Student: What stands out at this site on the histidine-containing phosphotransfer protein from flowering plants (Mesangiospermae)?

Target: MKKSLFDQGYLDEQFYQLEELQDEVSPNFVEEVVTLFFRDSTRLVTNIDQALEKRPQDFRKLDACMHQLKVSASSIGAAKMKNECTSFKEFCGKESLEGCIRSFQKLKKEHSTLRTKLENYFQLLRQVGPVEKAVRSGK

Starting binder: NKWIKRLEKILDYFERNIDKKSPEDVIDILLFFFGLPIKRRIDDPELKEFIEELIKVLENSKVGREEIKKLLEEMREWLKKRKQ

Computed backbone of the complex, before any changes:
């Protein structure tokens, strides 16, 4: 049923650590954290997009903004995004604007893809749990 | 109040993992998780103030692994006092 986001490299073991924080007191914690991640990461992506348009280029600012995004991706186990953030930061160190732009386009695609996959994952989790309980209780 | 229990679990995570990551990565991940209650606009002024002070210490460029361990101990002691 569940596509293995881990086997496809979208998530790493840090995501399992995030799931360990969820319990009966905080039953939606992982989904809440991921939702906040996408809200914050969308803002960071917009800021980097705007910073890439400015001249002269400020590669130190680009690196600092991308560092914040890398930290967020690492914290939820978004492995593909983290890897692309690392690539972008390498191009910042080389002062390669063309490399930064190509890496950022790839990052935006990974960000959008991950959002869709995690939304589907949480939707499936809600369907399996509520549907099975509702059938048993006559809902 | 559920943030007290979540913060205790976050401490448990770091106690298991602090030596498996660089101090810089640990600081970055700590800042993310400790920032969550602030981003969720917790209605607990004492906890908010404590977290904001912790964040200031973590953002100091000279915080190393031993200082991080001391901060985690201080946070656990603070949480124990809140329960009592």
């Amino acid at each position: 049923m569940k596509k293995s986001l881990f086997d496809q490299g979208y998530l790493d073991e840090q995501f399992y650590q995030l799931e360990e924080l969820q319990d009966e007191v905080s039953p939606n914690f992982v989904e809440e954290v991921v939702t906040l991640f996408f809200r914050d990461s969308t803002r960071l992506v917009t800021n980097i997009d705007q910073a890439l348009e400015k001249r002269p280029q400020d590669f130190r600012k680009l690196d600092a903004c991308m560092h914040q995004l890398k930290v967020s991706a690492s914290s939820i186990g978004a492995a593909k995004m983290k890897n692309e953030c690392t690539s972008f930061k390498e191009f910042c160190g080389k002062e390669s604007l063309e490399g930064c732009i190509r890496s950022f386009q790839k990052l935006k695609k990974e960000h959008s893809t991950l959002r869709t996959k995690l939304e589907n994952y949480f939707q499936l989790l809600r369907q399996v749990g509520p549907v099975e309980k509702a059938v048993r209780s006559g809902k | 109040n559920k943030w007290i229990k979540r913060l205790e679990k976050i401490l448990d995570y770091f106690e298991r993992n602090i030596d498996k990551k660089s101090p810089e990565d640990v600081i970055d991940i700590l800042l993310f998780f400790f920032g969550l209650p602030i981003k969720r606009r917790i209605d607990d002024p004492e906890l908010k103030e404590f977290i904001e002070e912790l964040i200031k210490v973590l953002e100091n460029s000279k915080v190393g692994r031993e200082e991080i361990k001391k901060l985690l101990e201080e946070m656990r002691e603070w949480l124990k006092k809140r329960k009592q």

Tutor: A histidine, the target's His67, which hydrogen-bonds to the binder's Asp28. Nearby, the binder's first two helices cover the target's hydrophobic Leu18, Leu21, Phe29 and Val33, bordered by acidic Glu20, Asp23, Glu32 and Asp40. Every structure and outcome here is computed from a modelled interface, not measured.

Student: What happens with Arg6Glu + Tyr13Met + Leu36Phe in the binder?

Tutor: It comes out behind the start in the prediction. In the first helix, Arg6 originally touches the target's Ser26, Phe29 and Glu32, and Tyr13 its Gln14 and Gln17; Leu36, in the second, only grazes the target. The variant has no reliable pose, so the cause is unclear.

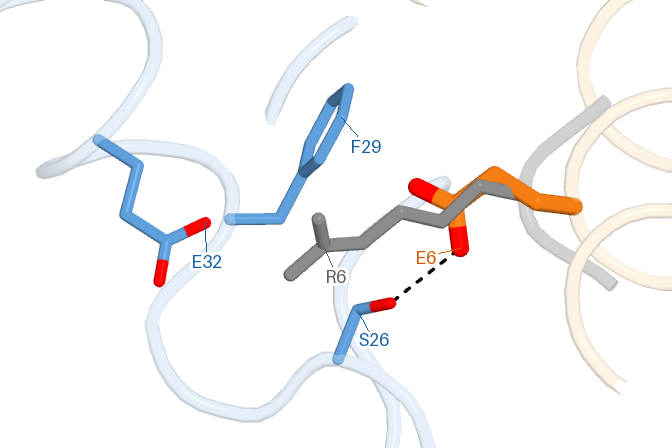
Arg6Glu near the target's Ser26, Phe29 and Glu32, with the old side chain gray, the new orange and target residues blue. Only one of the repeated predictions is pictured each time, with dashes for its possible hydrogen bonds; the description keeps to bonds found in a majority of the models.

Student: And Arg6Glu + Phe33Met + Arg40Gln?

Tutor: This also falls behind, with no dependable pose. It removes both arginines that pair with the target's Glu32, and the ring resting on its Leu18 and Leu21. Any of these losses could matter.

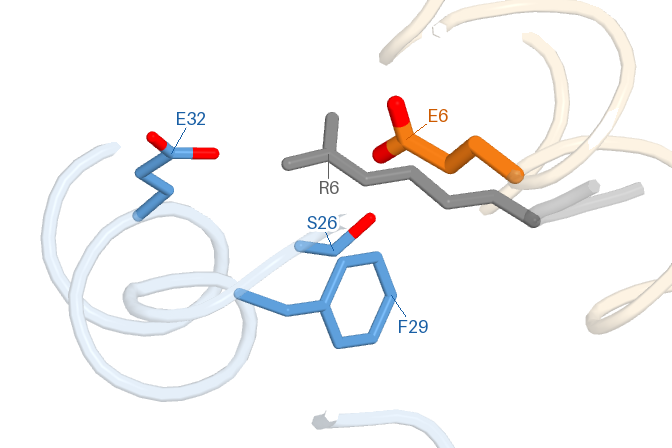
Arg6Glu beside the target's Ser26, Phe29 and Glu32.

Student: What about Lys5Tyr + Arg6Glu + Asp25Glu?

Tutor: It comes out far ahead in the prediction and becomes the running best. Tyr5 trades a salt bridge to the target's Asp23 for a hydrogen bond and packing against Asp23 and Val25. The longer Glu25 reaches the target's Lys82. Glu6 keeps the Ser26 hydrogen bond but brings negative charge near Glu32, so it may be merely tolerated.

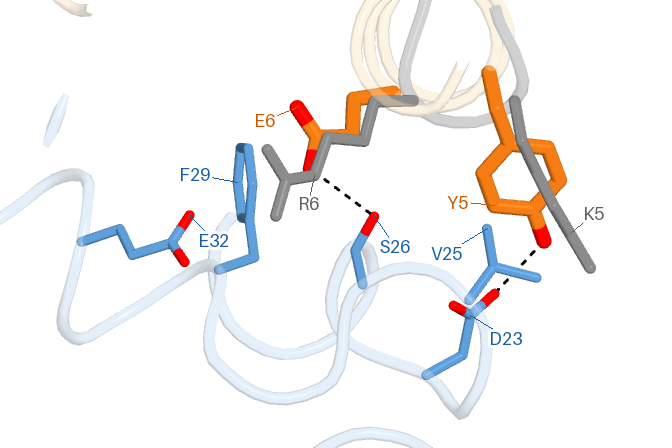
Arg6Glu and Lys5Tyr with the target's Asp23, Val25, Ser26, Phe29 and Glu32.

Student: From there, Tyr5Leu + Ile10Asn + Glu24Gln?

Tutor: The prediction puts it far behind. Leu5 still touches the target's Val25 but cannot hydrogen-bond to Asp23. Asn10 sets a polar amide against the target's Leu21, probably a poorer partner than isoleucine. Position 24 has no lasting contact either way.

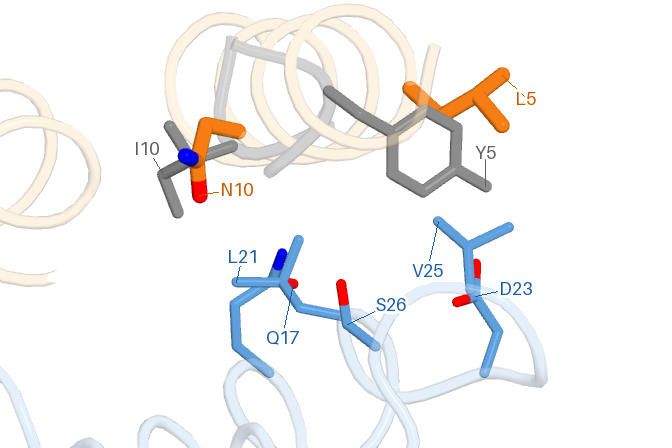
Tyr5Leu and Ile10Asn near the target's Leu21, Asp23 and Val25.

Student: How does Glu25Tyr + Phe32Asn + Leu36Phe fare?

Tutor: It comes out behind, and the binder shifts. Tyr25 hydrogen-bonds to the target's Gln17 instead of pairing with Lys82. Asn32 bonds to Gln14 and Ser75, while Phe36 takes over the target's Val33, Ser72 and Ser75 from the lost Phe32 ring. The new contacts apparently don't repay the rearrangement.

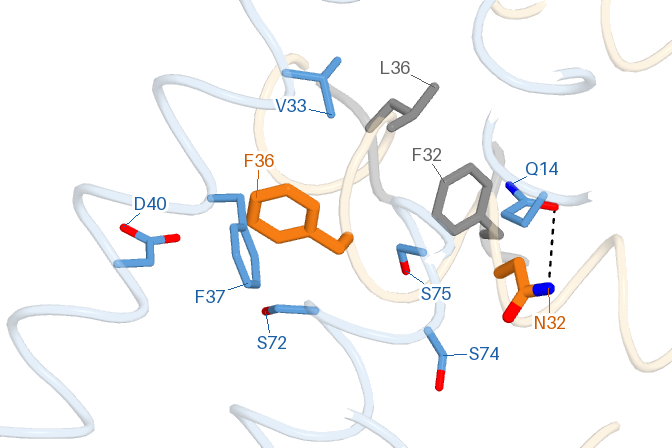
Phe32Asn and Leu36Phe near the target's Gln14, Val33, Ser72 and Ser75, with the old binder laid onto the new pose.

Student: And Lys2Arg + Glu24Arg + Phe32Ile?

Tutor: Far behind in the prediction, with no trustworthy pose. Lys2's positive charge, which pairs with the target's Glu32, is retained, but position 24 reverses charge and the ring against the target's Val33, Ser72 and Ser75 goes. Their effects can't be separated.

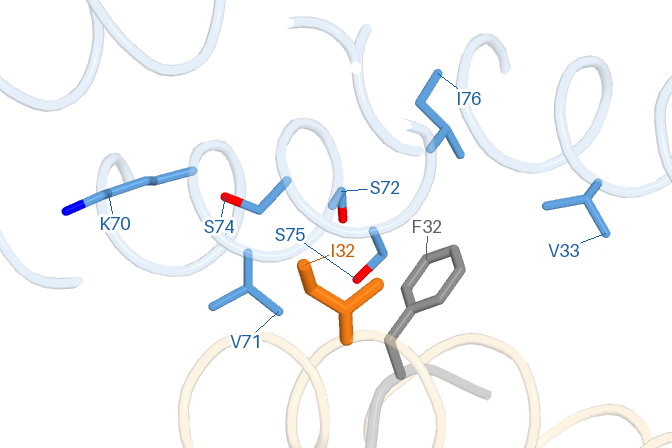
Phe32Ile near the target's Val33, Ser72 and Ser75, with the variant laid onto the earlier pose.

Student: What of Lys2Arg + Tyr13Met + Arg40Met?

Tutor: This variant comes out far ahead and is the new running best. Arg2 keeps the salt bridge to the target's Glu32. Met13 touches Leu21 as well as Gln17, and Met40 exchanges its Glu32 salt bridge for packing against Glu32 and Val33. The binder's Trp3 regains the target's Phe29, though Tyr5 loses its contacts. Flexible, nonpolar methionines plausibly suit this patch, but no replacement earns the credit alone.

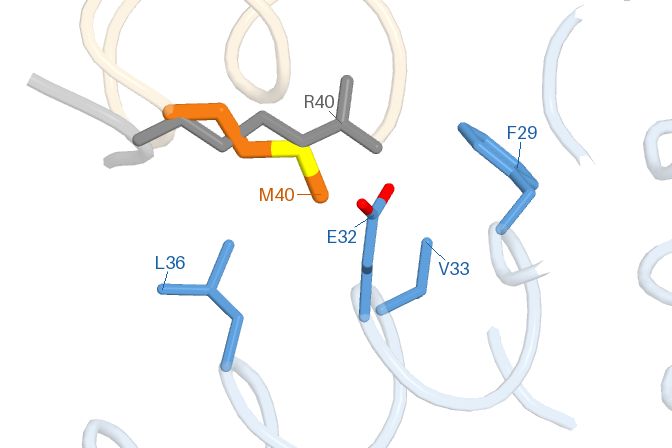
Arg40Met with the target's Phe29, Glu32, Val33 and Leu36.

Student: Now Leu36Phe + Glu49Asp + Arg76Lys?

Tutor: It drops far behind in the prediction. Positions 49 and 76, in the third and fourth helices, have no stable target contact. Phe36 presses on the target's Glu32, Val33 and Leu36, where leucine made only light contact, and Trp3 loses Phe29. I infer that the ring disturbs its neighbours' fit.

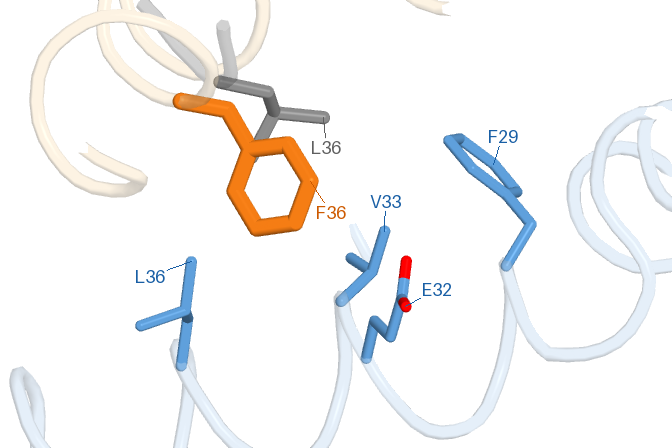
Leu36Phe against the target's Phe29, Glu32, Val33 and Leu36.

Student: And Trp3Arg + Leu36Phe + Leu54Tyr?

Tutor: Again far behind. Arg3 gives up tryptophan's contact with the target's Phe29, Phe36 lies against the target's Leu36 and Asp40, and the binder's Ile10 leaves Leu21. Position 54 stays off the interface. Both the lost ring and the added one at 36 are suspects.

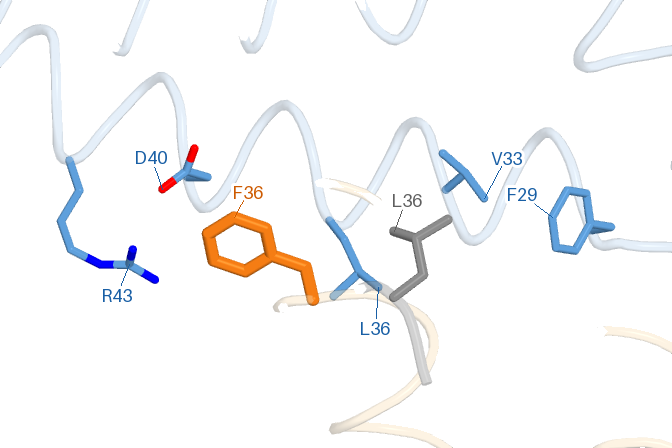
Leu36Phe near the target's Phe29, Val33, Leu36 and Asp40.

Student: What does Ile10Val + Arg16Lys + Lys39Gln do?

Tutor: It comes out behind the running best. Val10 still touches the target's Leu21, but Lys16 loses arginine's bonds to Gln17 and Glu20, and neutral Gln39 cannot form the salt bridge to Asp40. Losing those charge pairs probably costs it.

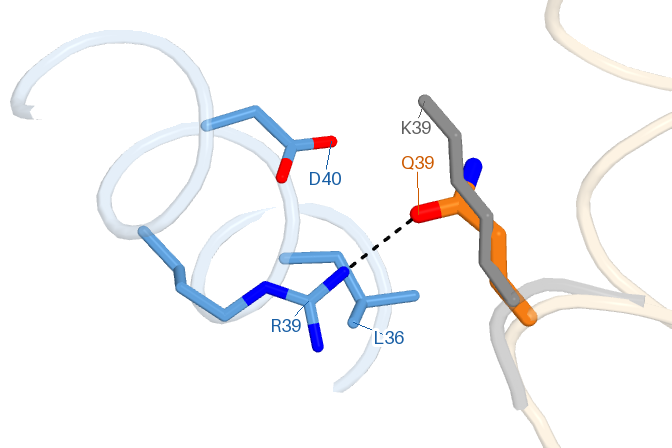
Lys39Gln beside the target's Leu36, Arg39 and Asp40.

Student: How about Asn17Gln + Leu36Phe + Lys39His?

Tutor: The prediction leaves it far behind, without a credible pose. It lengthens the side chain bonded to the target's Gln17, enlarges position 36 and offers the target's Asp40 a shorter, mostly uncharged partner. No new contacts can be read.

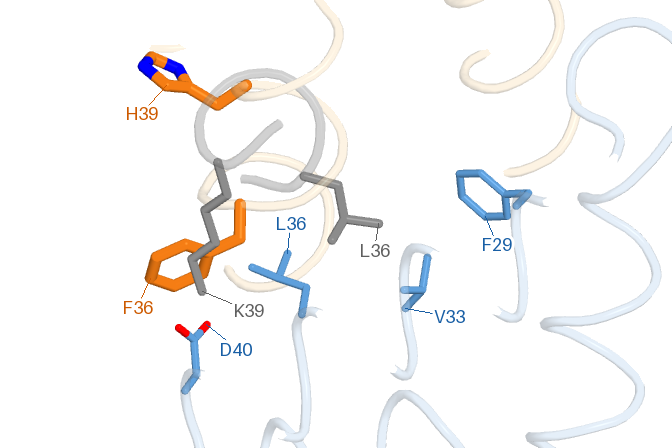
Leu36Phe and Lys39His near the target's Val33, Leu36 and Asp40, with the variant laid onto the earlier pose.

Student: And Asn17Gln + Arg41Gly + Glu49Asp?

Tutor: It comes out about level, so the running best stays. The binder's Gln17 moves its hydrogen bond from the target's Gln17 to Gln14; position 41, in a loop, and position 49 make no steady contact. Asn17Gln and Glu49Asp thus look tolerable, adding to the suspicion around Leu36Phe.

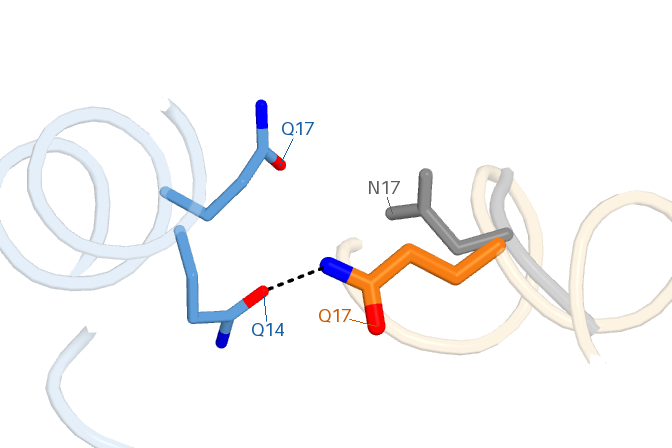
Asn17Gln with the target's Gln14 and Gln17.

Student: What about Trp3Arg + Leu36Tyr + Glu49Asp?

Tutor: This one lands far behind. Tyr36 packs against the target's Phe29 and Val33, but Arg3 again finds no partner, and Lys9 loses its hydrogen bond to the backbone of the target's Leu21. Tyrosine may disturb the fit as phenylalanine seems to, though losing Trp3 confounds that.

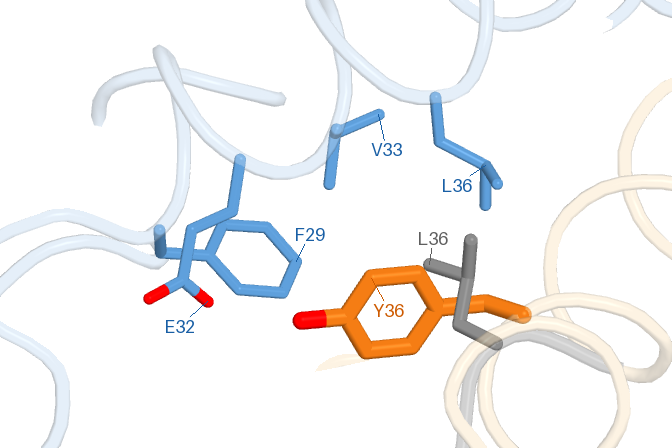
Leu36Tyr against the target's Phe29, Glu32, Val33 and Leu36.

Student: And Arg2Lys + Met40Lys + Phe50Met?

Tutor: It comes out far behind in the prediction. Lys2 only brushes the target's Glu32; Lys40 pairs with that residue but abandons Val33, and Trp3 loses Phe29. A salt bridge at 40 seems a poor substitute for nonpolar packing, although Met50, away from the target, could also affect the binder's fold.

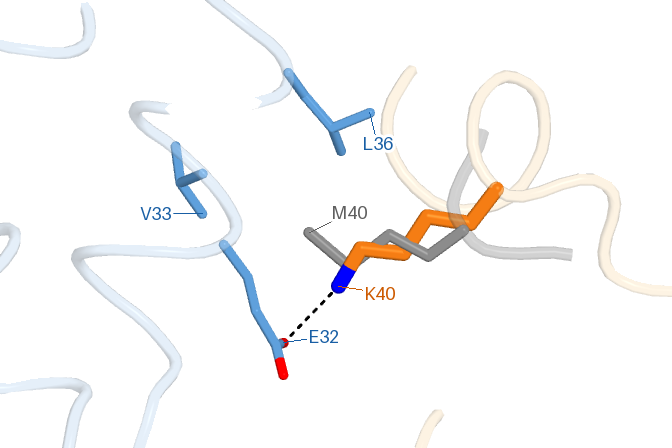
Met40Lys beside the target's Glu32, Val33 and Leu36.

Student: How does Arg2Asn + Glu6Met + Phe33Tyr compare?

Tutor: Roughly even, and it isn't kept. Asn2 exchanges the Glu32 salt bridge for contact with the target's Val25. Met6 still touches Leu21 and Phe29, shedding both the Ser26 hydrogen bond and the like charge near Asp23. Tyr33 keeps its packing and adds a hydrogen bond to the backbone of the target's Ser75, while Asp28 loses its bond to His67. Gains and losses may cancel.

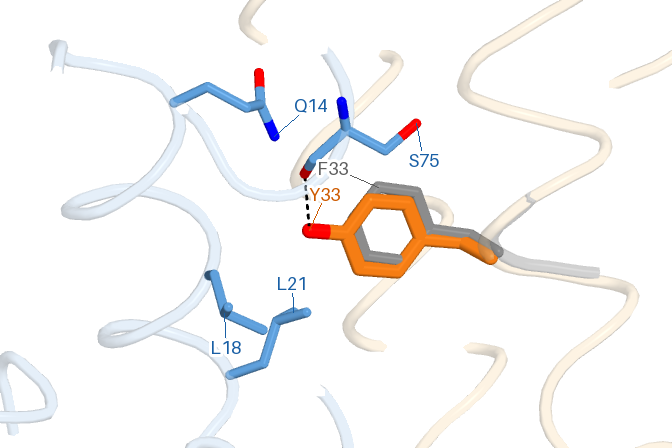
Phe33Tyr with the target's Gln14, Leu18, Leu21 and Ser75.

Student: And Glu6Ala + Lys9Arg + Phe32Ile?

Tutor: The prediction shows essentially no change. Ala6 just grazes the target's Phe29, and Arg9 keeps the Asp23 salt bridge but not the backbone bond to Leu21. Ile32 touches the target's Val71 and Ser75, leaving Val33, Ser72 and Ile76, while the binder's Ile29 gains Val71 and Ser74. So isoleucine at 32 can be accommodated in this company.

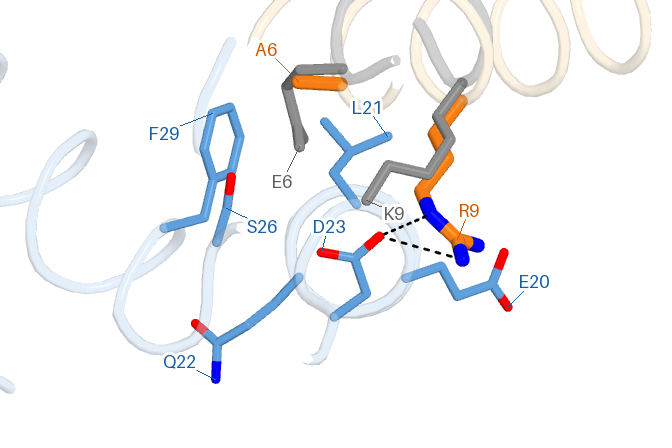
Lys9Arg and Glu6Ala near the target's Leu21, Asp23, Ser26 and Phe29.

Student: Which design is best overall?

Tutor: The one carrying Lys2Arg + Lys5Tyr + Arg6Glu + Tyr13Met + Asp25Glu + Arg40Met, which comes out far ahead of the start with a confidently predicted interface.

Its sequence: NRWIYELEKILDMFERNIDKKSPEEVIDILLFFFGLPIKMRIDDPELKEFIEELIKVLENSKVGREEIKKLLEEMREWLKKRKQ

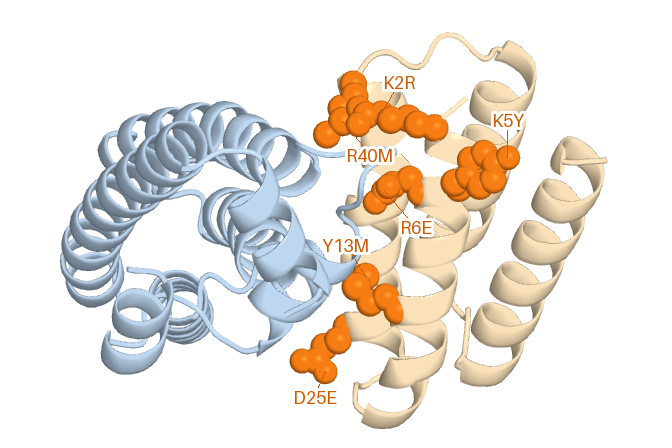
The whole final complex, target pale blue and binder pale orange, with side chains that differ from the start as orange spheres.

Student: So what does this target want?

Tutor: The predictions favor nonpolar side chains over its hydrophobic patch: the binder's Trp3 on Phe29, Ile10 and Met13 on Leu21, an aromatic at 33 on Leu18 and Leu21, a hydrophobe at 32 beside Ser75, and Met40 on Val33. Around the edge, they favor positive binder residues at 9, 16 and 39, facing the target's Asp23, Glu20 and Asp40. Arg2 pairs with the target's Glu32 and Asp28 with His67, though a variant without those bonds holds level, and position 6 accepts varied side chains.

They argue against polar replacements at binder positions 3, 10, 32 and 40, removing the charge at 39, and aromatics at 36, where every ring-bearing variant comes out behind despite any added contact. Because replacements come in groups, each of these preferences remains an inference.